The target is a PAS domain-containing protein from Gammaproteobacteria: MNALDRSMAIVELGLDGKVIRANDNFLRIMGYRAEQILGVAHSDLCPTALVRSSAYNEFWGRLRAGEFVSGTFQRIGADGRKVWLEASYSPVMDEQGKVCKVVKFALDVTQKVLQDAEANSKLNALD

The starting binder is a nanobody: QVQLQESGGGLVQPGGSLRLSCAASGTISSILALGWYRQAPGKERELVASIFRNGSTSYAESVEGRFTISRDNVKNTLYLQMNSLKPEDTAMYYCRDIREDSWGQGTQVTVSS

This is the structural model for those sequences.
Amino acid sequence: MNALDRSMAIVELGLDGKVIRANDNFLRIMGYRAEQILGVAHSDLCPTALVRSSAYNEFWGRLRAGEFVSGTFQRIGADGRKVWLEASYSPVMDEQGKVCKVVKFALDVTQKVLQDAEANSKLNALD
Amino acid sequence: QVQLQESGGGLVQPGGSLRLSCAASGTISSILALGWYRQAPGKERELVASIFRNGSTSYAESVEGRFTISRDNVKNTLYLQMNSLKPEDTAMYYCRDIREDSWGQGTQVTVSS
Repeated sequence: MNALDRSMAIVELGLDGKVIRANDNFLRIMGYRAEQILGVAHSDLCPTALVRSSAYNEFWGRLRAGEFVSGTFQRIGADGRKVWLEASYSPVMDEQGKVCKVVKFALDVTQKVLQDAEANSKLNALD
Repeated sequence: QVQLQESGGGLVQPGGSLRLSCAASGTISSILALGWYRQAPGKERELVASIFRNGSTSYAESVEGRFTISRDNVKNTLYLQMNSLKPEDTAMYYCRDIREDSWGQGTQVTVSS
């Protein structure tokens, strides 16, 4: 187990979009037990509005084509809580040079997102 | 989108039992997690029980041992069996897919002496 595994949330995803593996940090942040999330679709962890969007299909299209994707994403935890992840998705190639899976590295930025939103709301209200 | 409709609430004496039902308009076997929530007067809604696609369940500490969540994937119905009811269990009860933000009408449970 390396230093990244202890400091970051890590998820391995198949090209079918299903969770192959998730480390303890990811499970804790999202509120799942391992048996509840292995084999679950990545779309099951996303807000339904996003999953229905063309942006979601384009996101997976980019990953399957071998493109790295990063950003700040909202996800849905096991009890329905909204979690904000600053994440990078890295396609992994097989021996033939074809994408075979995707590794996600993520940090929980929920408190920062909430604090920034509160600060902006207070500034707007002072006028 | 699967629509969920609560029923089975009512007036019951302390120590009594009720079974709540949540009828779905479509297939529920693929939903990652379904939950029963409740809201007592003057309090926030709270999750009291959940059931996951793999069959595992979770309960709030206040209801563990007394409430049982279950589902029937053939009838597309979620249940909450509530035993040993207490006045503190009086609330409007709602069922929901944990990913959705909308709430149904709910079903009232009143436990009175």

The site combines helical residues of the target (E35, Q36, S43 to L45, T48, V51, R52), loop residues (Y32, R33, V40, C46, P47, A78, D79) and strand residues (I76, G80, K82). All structures and changes in binding here are computed, and none is confirmed by measurement. Numbering runs sequentially along each chain rather than by an antibody scheme, and replacements are always in the binder.

At the start, the binder's CDR1 and CDR2 place L32 and F52 against target Y32 and its neighbors. From CDR3, I98 touches target A78 and R99 reaches the stretch around target D44. Each round modifies the working design, the best so far, and is compared with it.

The first round combines N54D and R99S. The predicted consequence is greatly weakened binding. Binder N54 donates a hydrogen bond to the backbone of target E35. R99 forms a salt bridge with target D44, bonds to the backbone of S43 and C46, and lies along T48 and I76. The variant has no reliable placement, and the two replacements cannot be judged separately here.

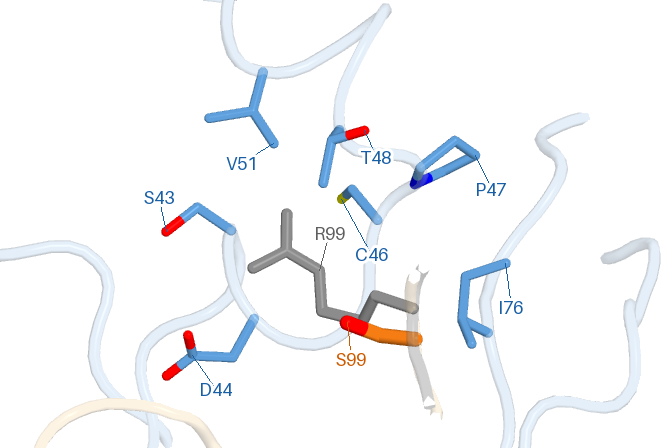
R99S, with the variant laid onto the earlier design's pose near target S43, D44, C46 and T48; in close-ups the old side chain is gray, the new one orange and the target blue. Only one of the repeated predictions is pictured each time, with dashes for its possible hydrogen bonds; the text goes by what most predictions agree on, which may be fewer bonds.

With S56N and I98F, modeling suggests that the binder loses much of its affinity. Originally, S56 hydrogen-bonds to target Q36 and I98 rests on target A78. Both new side chains are larger, so crowding is possible, but there is no dependable model of the complex in which to check.

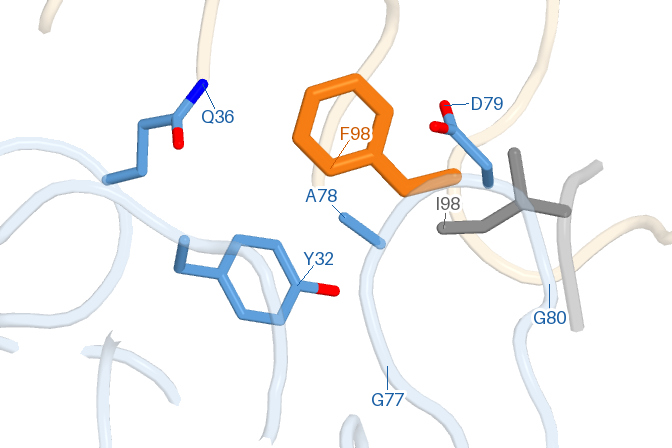
I98F beside target G77, A78, D79 and G80.

R99S alone is predicted to weaken binding severely. Again the binder finds no convincing position. Serine has neither the charge to pair with target D44 nor the reach to span S43, C46 and I76. In the starting design, this replacement suffices for a loss like that of the first round.

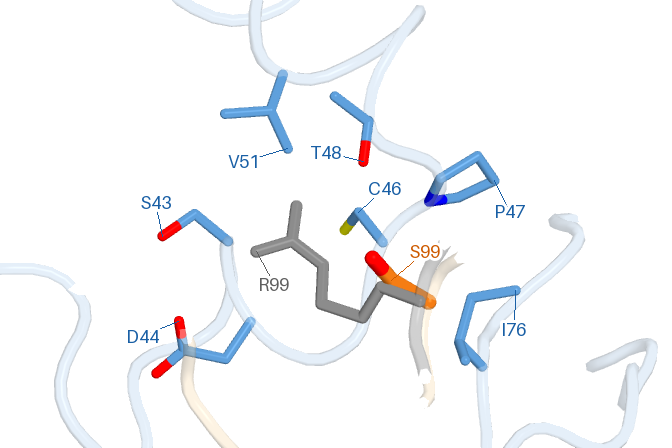
R99S among target S43, D44, C46, T48 and I76.

Next come L32F and S58D, and the computed consequence is strengthened binding. Binder F32 keeps the leucine's contacts with target Y32, V40 and D44, and its larger ring also reaches L45. Where S58 only grazed target R33, D58 forms a salt bridge with it and a hydrogen bond to target Q36. Binder E100 also gains a bond to target T48. Either replacement could account for the gain, and both enter the working design.

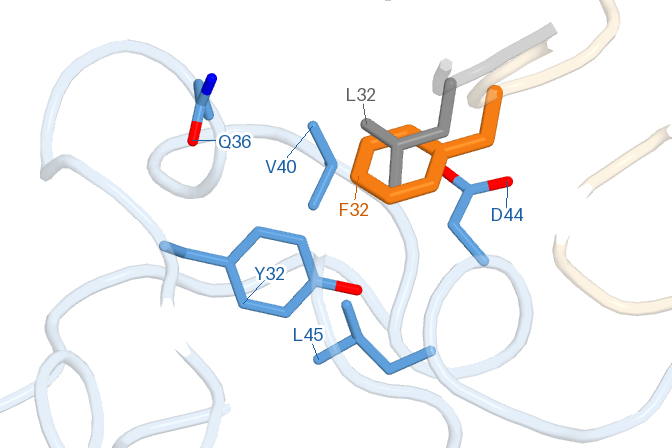
L32F among target Y32, V40, D44 and L45.

Upon R99S and E100V, the modeled affinity falls sharply. Binder E100 bonds to target T48 and pairs with target R52, and valine's side chain can do neither. The arginine's contacts with target D44 and I76 are given up too, and no trustworthy pose emerges. Since R99S was damaging alone, the valine's own effect is unclear.

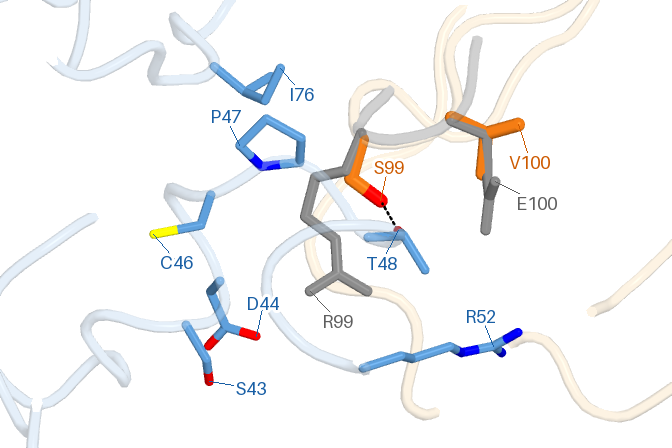
R99S and E100V near target D44, T48, R52 and I76.

I98P in the binder is predicted to strengthen binding. Isoleucine here touches target I76, A78 and G80, whereas proline touches only I76 and G80, so added contact is not the explanation. Proline restricts the backbone and may hold CDR3 in a shape that suits the site. P98 is carried forward.

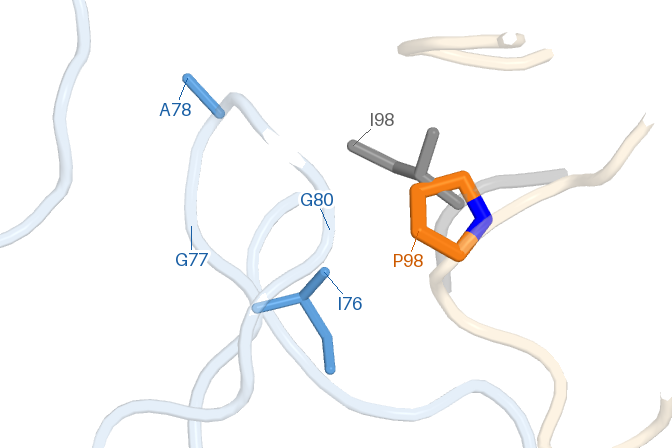
I98P beside target I76, A78 and G80.

The following round pairs F52Y with P98I. The expected consequence is much weaker binding. Binder Y52 meets target Y32 and Q36 as phenylalanine did, and I98 meets target I76 and G80 as proline did, but binder R99 loses its backbone-to-backbone hydrogen bond with target T48. Undoing the proline probably contributes, and the tyrosine hydroxyl gains no bond in compensation.

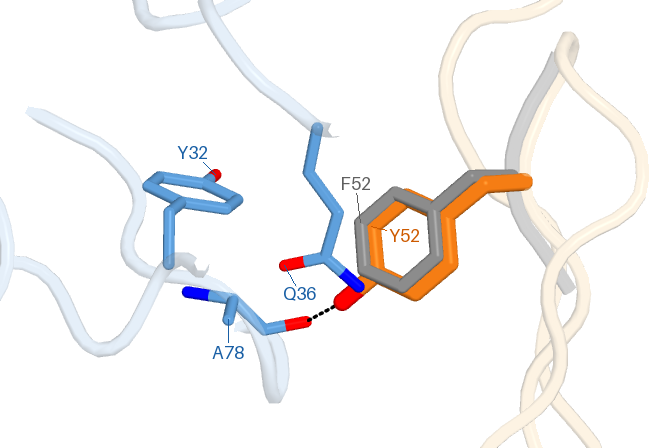
F52Y near target Y32, Q36 and A78.

With R99N and E100D, modeling suggests a large loss of affinity. Both side chains become shorter. Binder N99 still bonds to the target backbone but no longer lies against I76, while D100 loses the salt bridge to target R52 and hardly reaches T48. Binder P98 also leaves target I76 and G80. Keeping polarity or charge seems insufficient when the groups fall short of their partners.

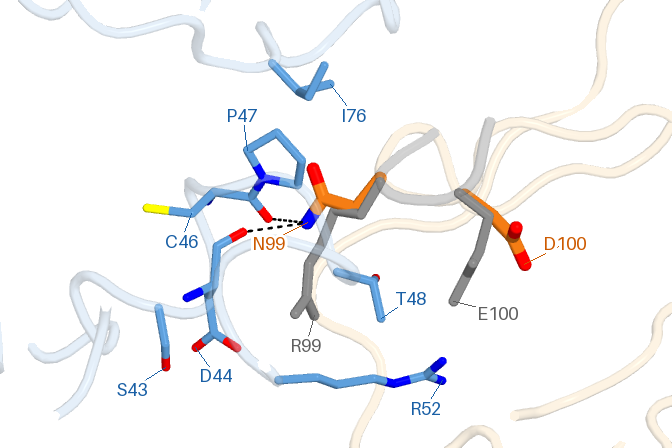
R99N and E100D near target D44, C46, T48, R52 and I76.

A33I and T57I together are predicted to strengthen binding. Binder A33 made no lasting contact, whereas I33 reaches target Y32 and A78, plausibly filling space beside those nonpolar surfaces. Position 57 only brushes target R33 before and after, though neighboring S56 gains a hydrogen bond to that arginine. The contacts point toward I33, but the replacements are not tested apart. Both join the working design.

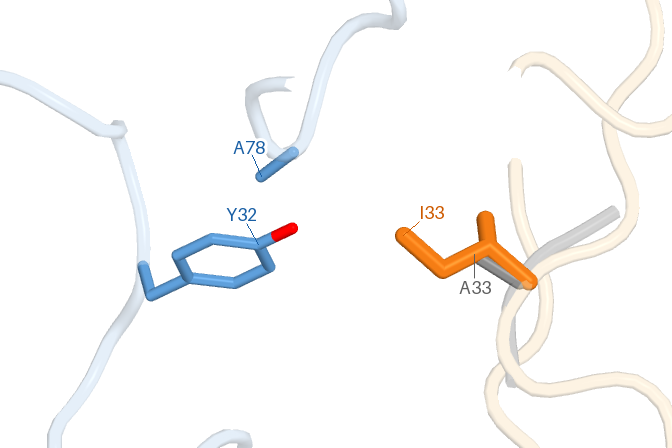
A33I beside target Y32 and A78.

For F32Y with P98M, the computed consequence is weakened binding. The binder's new tyrosine keeps the phenylalanine's contacts and adds a hydrogen bond to the backbone of target Q36. M98 lies against target D79 and G80 instead of I76 and G80. Losing the proline may outweigh the extra bond, although the tyrosine could carry a cost of its own.

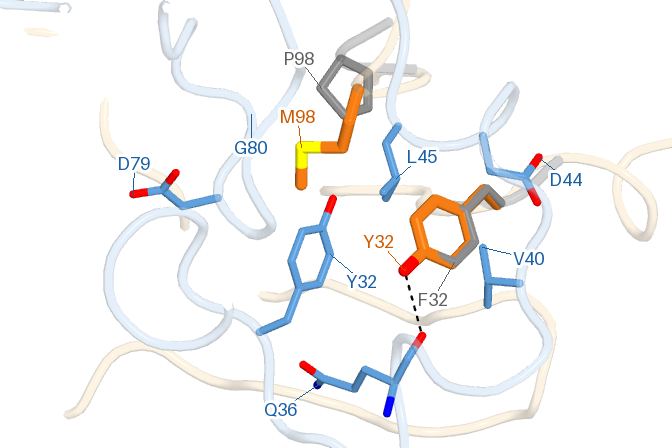
F32Y and P98M with target Y32, Q36, V40, D79 and G80.

Upon S56N and R96G, the binder is modeled to lose affinity. N56 preserves the serine's bonds to target R33 and Q36, and R96 had only skimmed target G80. The losses appear elsewhere: binder N54 releases target E35, P98 leaves target I76, and R99 trades its salt bridge with target D44 for a bond to that residue's backbone. Glycine may loosen CDR3, or asparagine may shift CDR2.

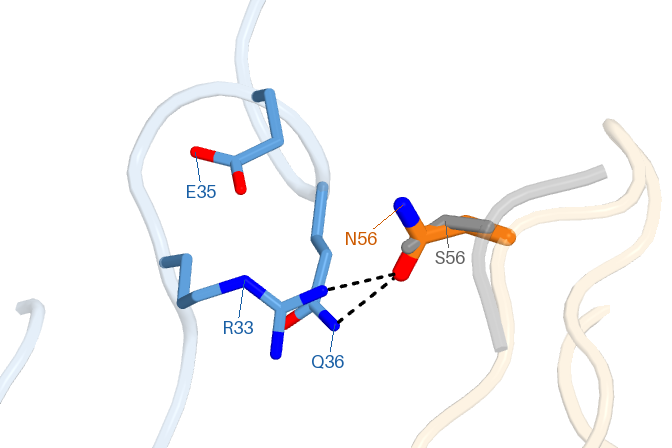
S56N near target R33, E35 and Q36.

F32H and R99L in the binder are predicted to weaken binding. Histidine gains a hydrogen bond to target Y32 but loses L45. Leucine keeps contact with target D44 and I76, and its backbone still bonds to T48, but it cannot make the arginine's polar side-chain interactions. Binder N54, P98 and D101 also lose contacts, suggesting that the disturbance spreads.

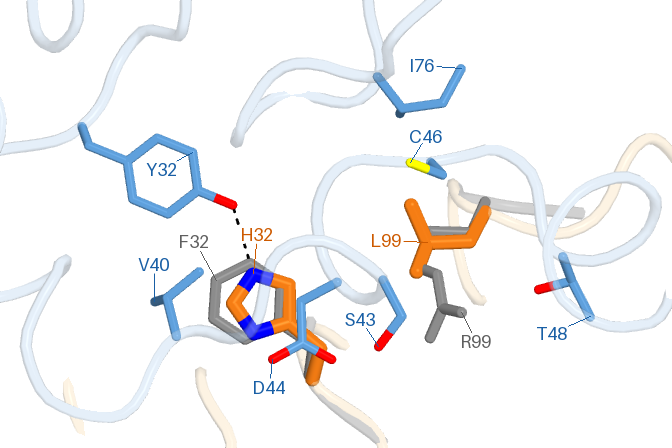
R99L and F32H with target Y32, V40, D44, T48 and I76.

Next are F32Q and N54D, whose expected consequence is weakened binding. Binder Q32 retains target V40 and D44 but loses Y32 and L45, which a broad nonpolar ring probably covers better. D54 cannot donate the asparagine's bond to the backbone of target E35 and brings negative charge near that glutamate. Binder S56 also loses its bond to target R33.

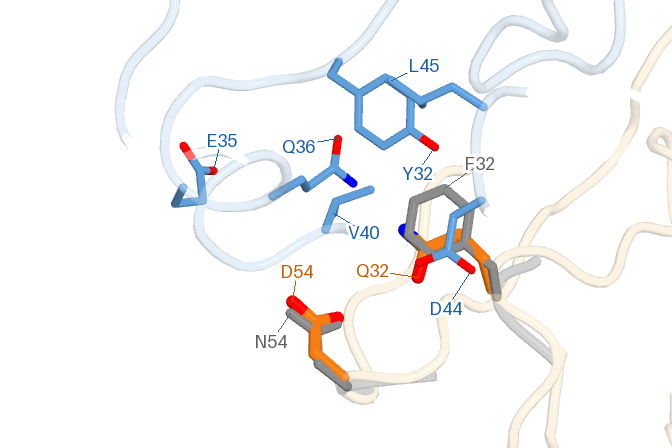
F32Q and N54D with target Y32, E35, V40, D44 and L45.

With P98D and R99Q, modeling suggests that affinity drops steeply. Binder D98 bonds to the backbone of target G80, and Q99 to that of target S43, D44 and C46. However, neither touches target I76, and position 99 loses both its salt bridge and its bonds to target T48. The new hydrogen bonds appear to be a poor exchange.

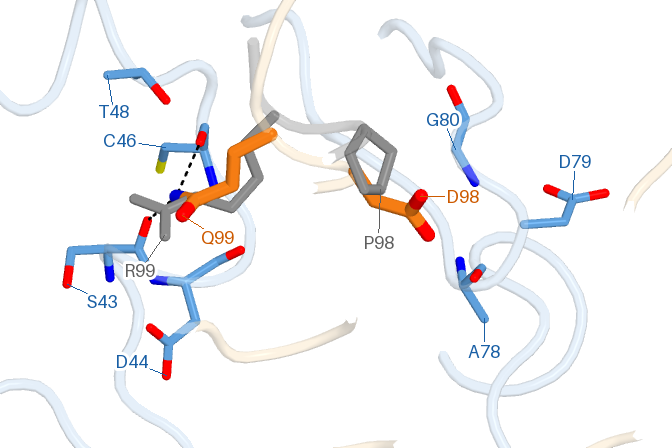
R99Q and P98D near target S43, D44, C46, T48 and G80.

R53H and D101Q are predicted to weaken binding. Each removes a salt bridge, R53 with target D44 and D101 with target K82. The histidine scarcely reaches target V40, and the glutamine finds no stable partner. Binder R99 also loses its bonds to the backbone of target S43 and C46. We cannot tell which replacement costs more.

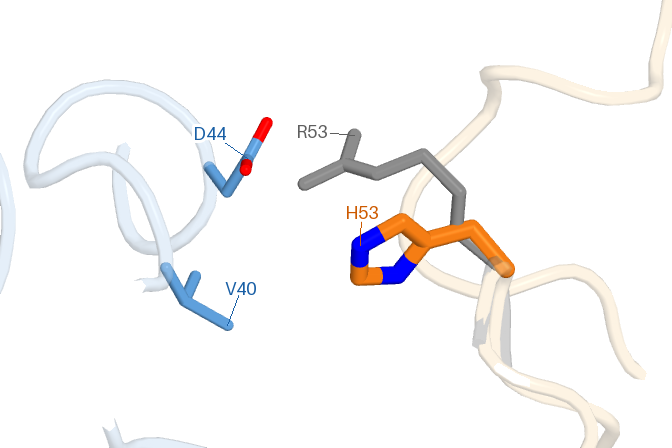
R53H near target V40 and D44.

For P98N alone, the computed consequence is weakened binding. Asparagine exchanges contact with target I76 and G80 for a hydrogen bond to the backbone of target G77. Further along the binder's loop, R99 loses its backbone-to-backbone bond with target T48, and E100 its salt bridge with target R52. This supports the inference that proline positions its neighbors.

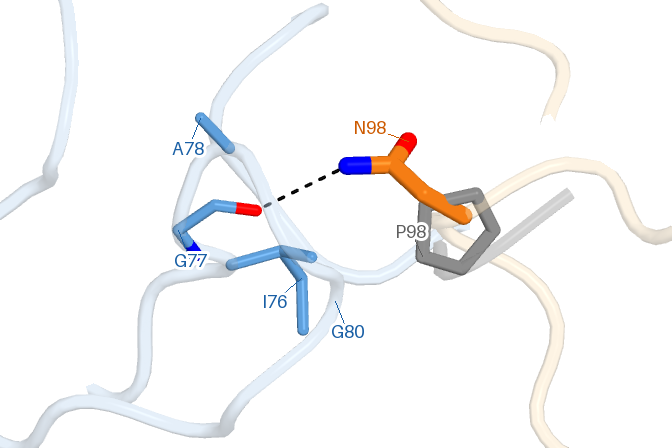
P98N beside target I76, G77, A78 and G80.

Upon R99T, modeling suggests that the binder retains about the same affinity. Threonine gives up target S43, D44 and C46, and binder D101 loses target K82. Yet T99 keeps the backbone bonds to target T48, adds a side-chain bond to it, and still touches target I76. Its methyl group, which serine lacks, may help, but serine was tried only in earlier designs without P98. Arginine is therefore not indispensable here, although the working design keeps it.

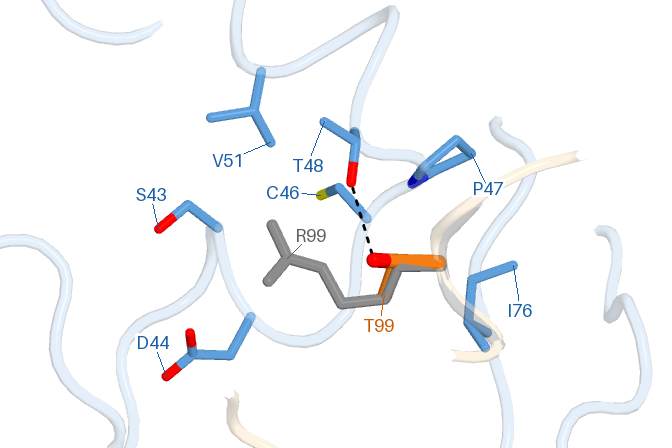
R99T among target S43, D44, C46, T48 and I76.

F52K in the binder is predicted to weaken binding greatly. Phenylalanine sits against target Y32 and Q36, whereas lysine makes only glancing contact with Q36 and A78. Binder F32 loses target L45, N54 loses target E35, and R99 loses its salt bridge to target D44. A flexible, charged chain seems unable to replace a ring that helps seat the surrounding interface.

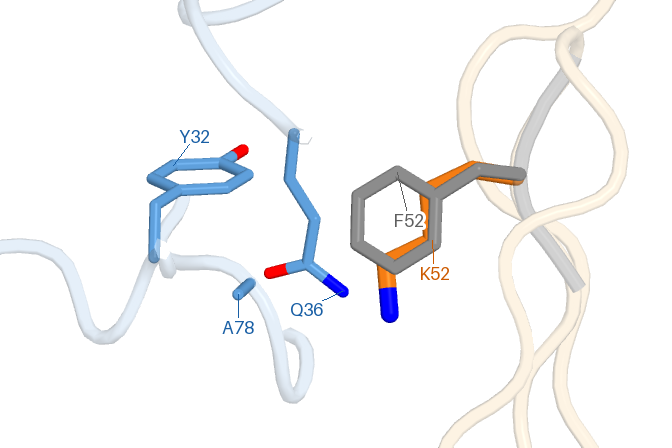
F52K near target Y32, Q36 and A78.

The best design overall carries L32F, A33I, T57I, S58D and I98P. It has a confidently modeled interface and is predicted to bind far better than the start.

Its sequence is: QVQLQESGGGLVQPGGSLRLSCAASGTISSIFILGWYRQAPGKERELVASIFRNGSIDYAESVEGRFTISRDNVKNTLYLQMNSLKPEDTAMYYCRDPREDSWGQGTQVTVSS

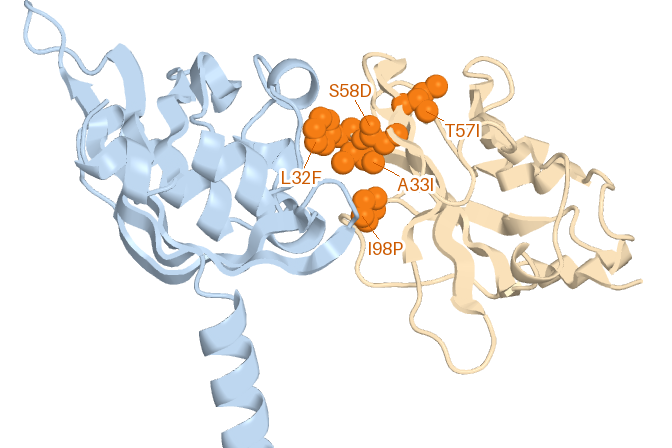
The whole final complex, with the target pale blue, the binder pale orange and the side chains that differ from the start as orange spheres.

What the predictions favor for this target is, first, nonpolar cover around its Y32: phenylalanine at binder positions 32 and 52, with isoleucine at 33. Polar partners surround this patch. Binder N54 donates a bond to the backbone of target E35, S56 and D58 engage target R33 and Q36, and R53 pairs with target D44.

In CDR3, the predictions favor proline at 98 against target I76 and G80. Position 99 does best with arginine or, in the improved design, threonine, both of which touch target I76 while bonding to T48. Glutamate at 100 has the length to reach target R52. Binder D101 pairs with target K82, though that bridge can be lost without a clear predicted cost.

The clearest replacements to avoid are lysine at 52, asparagine at 98 and, at least in the earlier designs, serine at 99. More polar residues at 32, aspartate at 54 and shortening at 100 are also suspect, but were tried only in pairs. Across this site, the predictions tend to disfavor giving up nonpolar contact or a well-placed CDR3 for an extra hydrogen bond.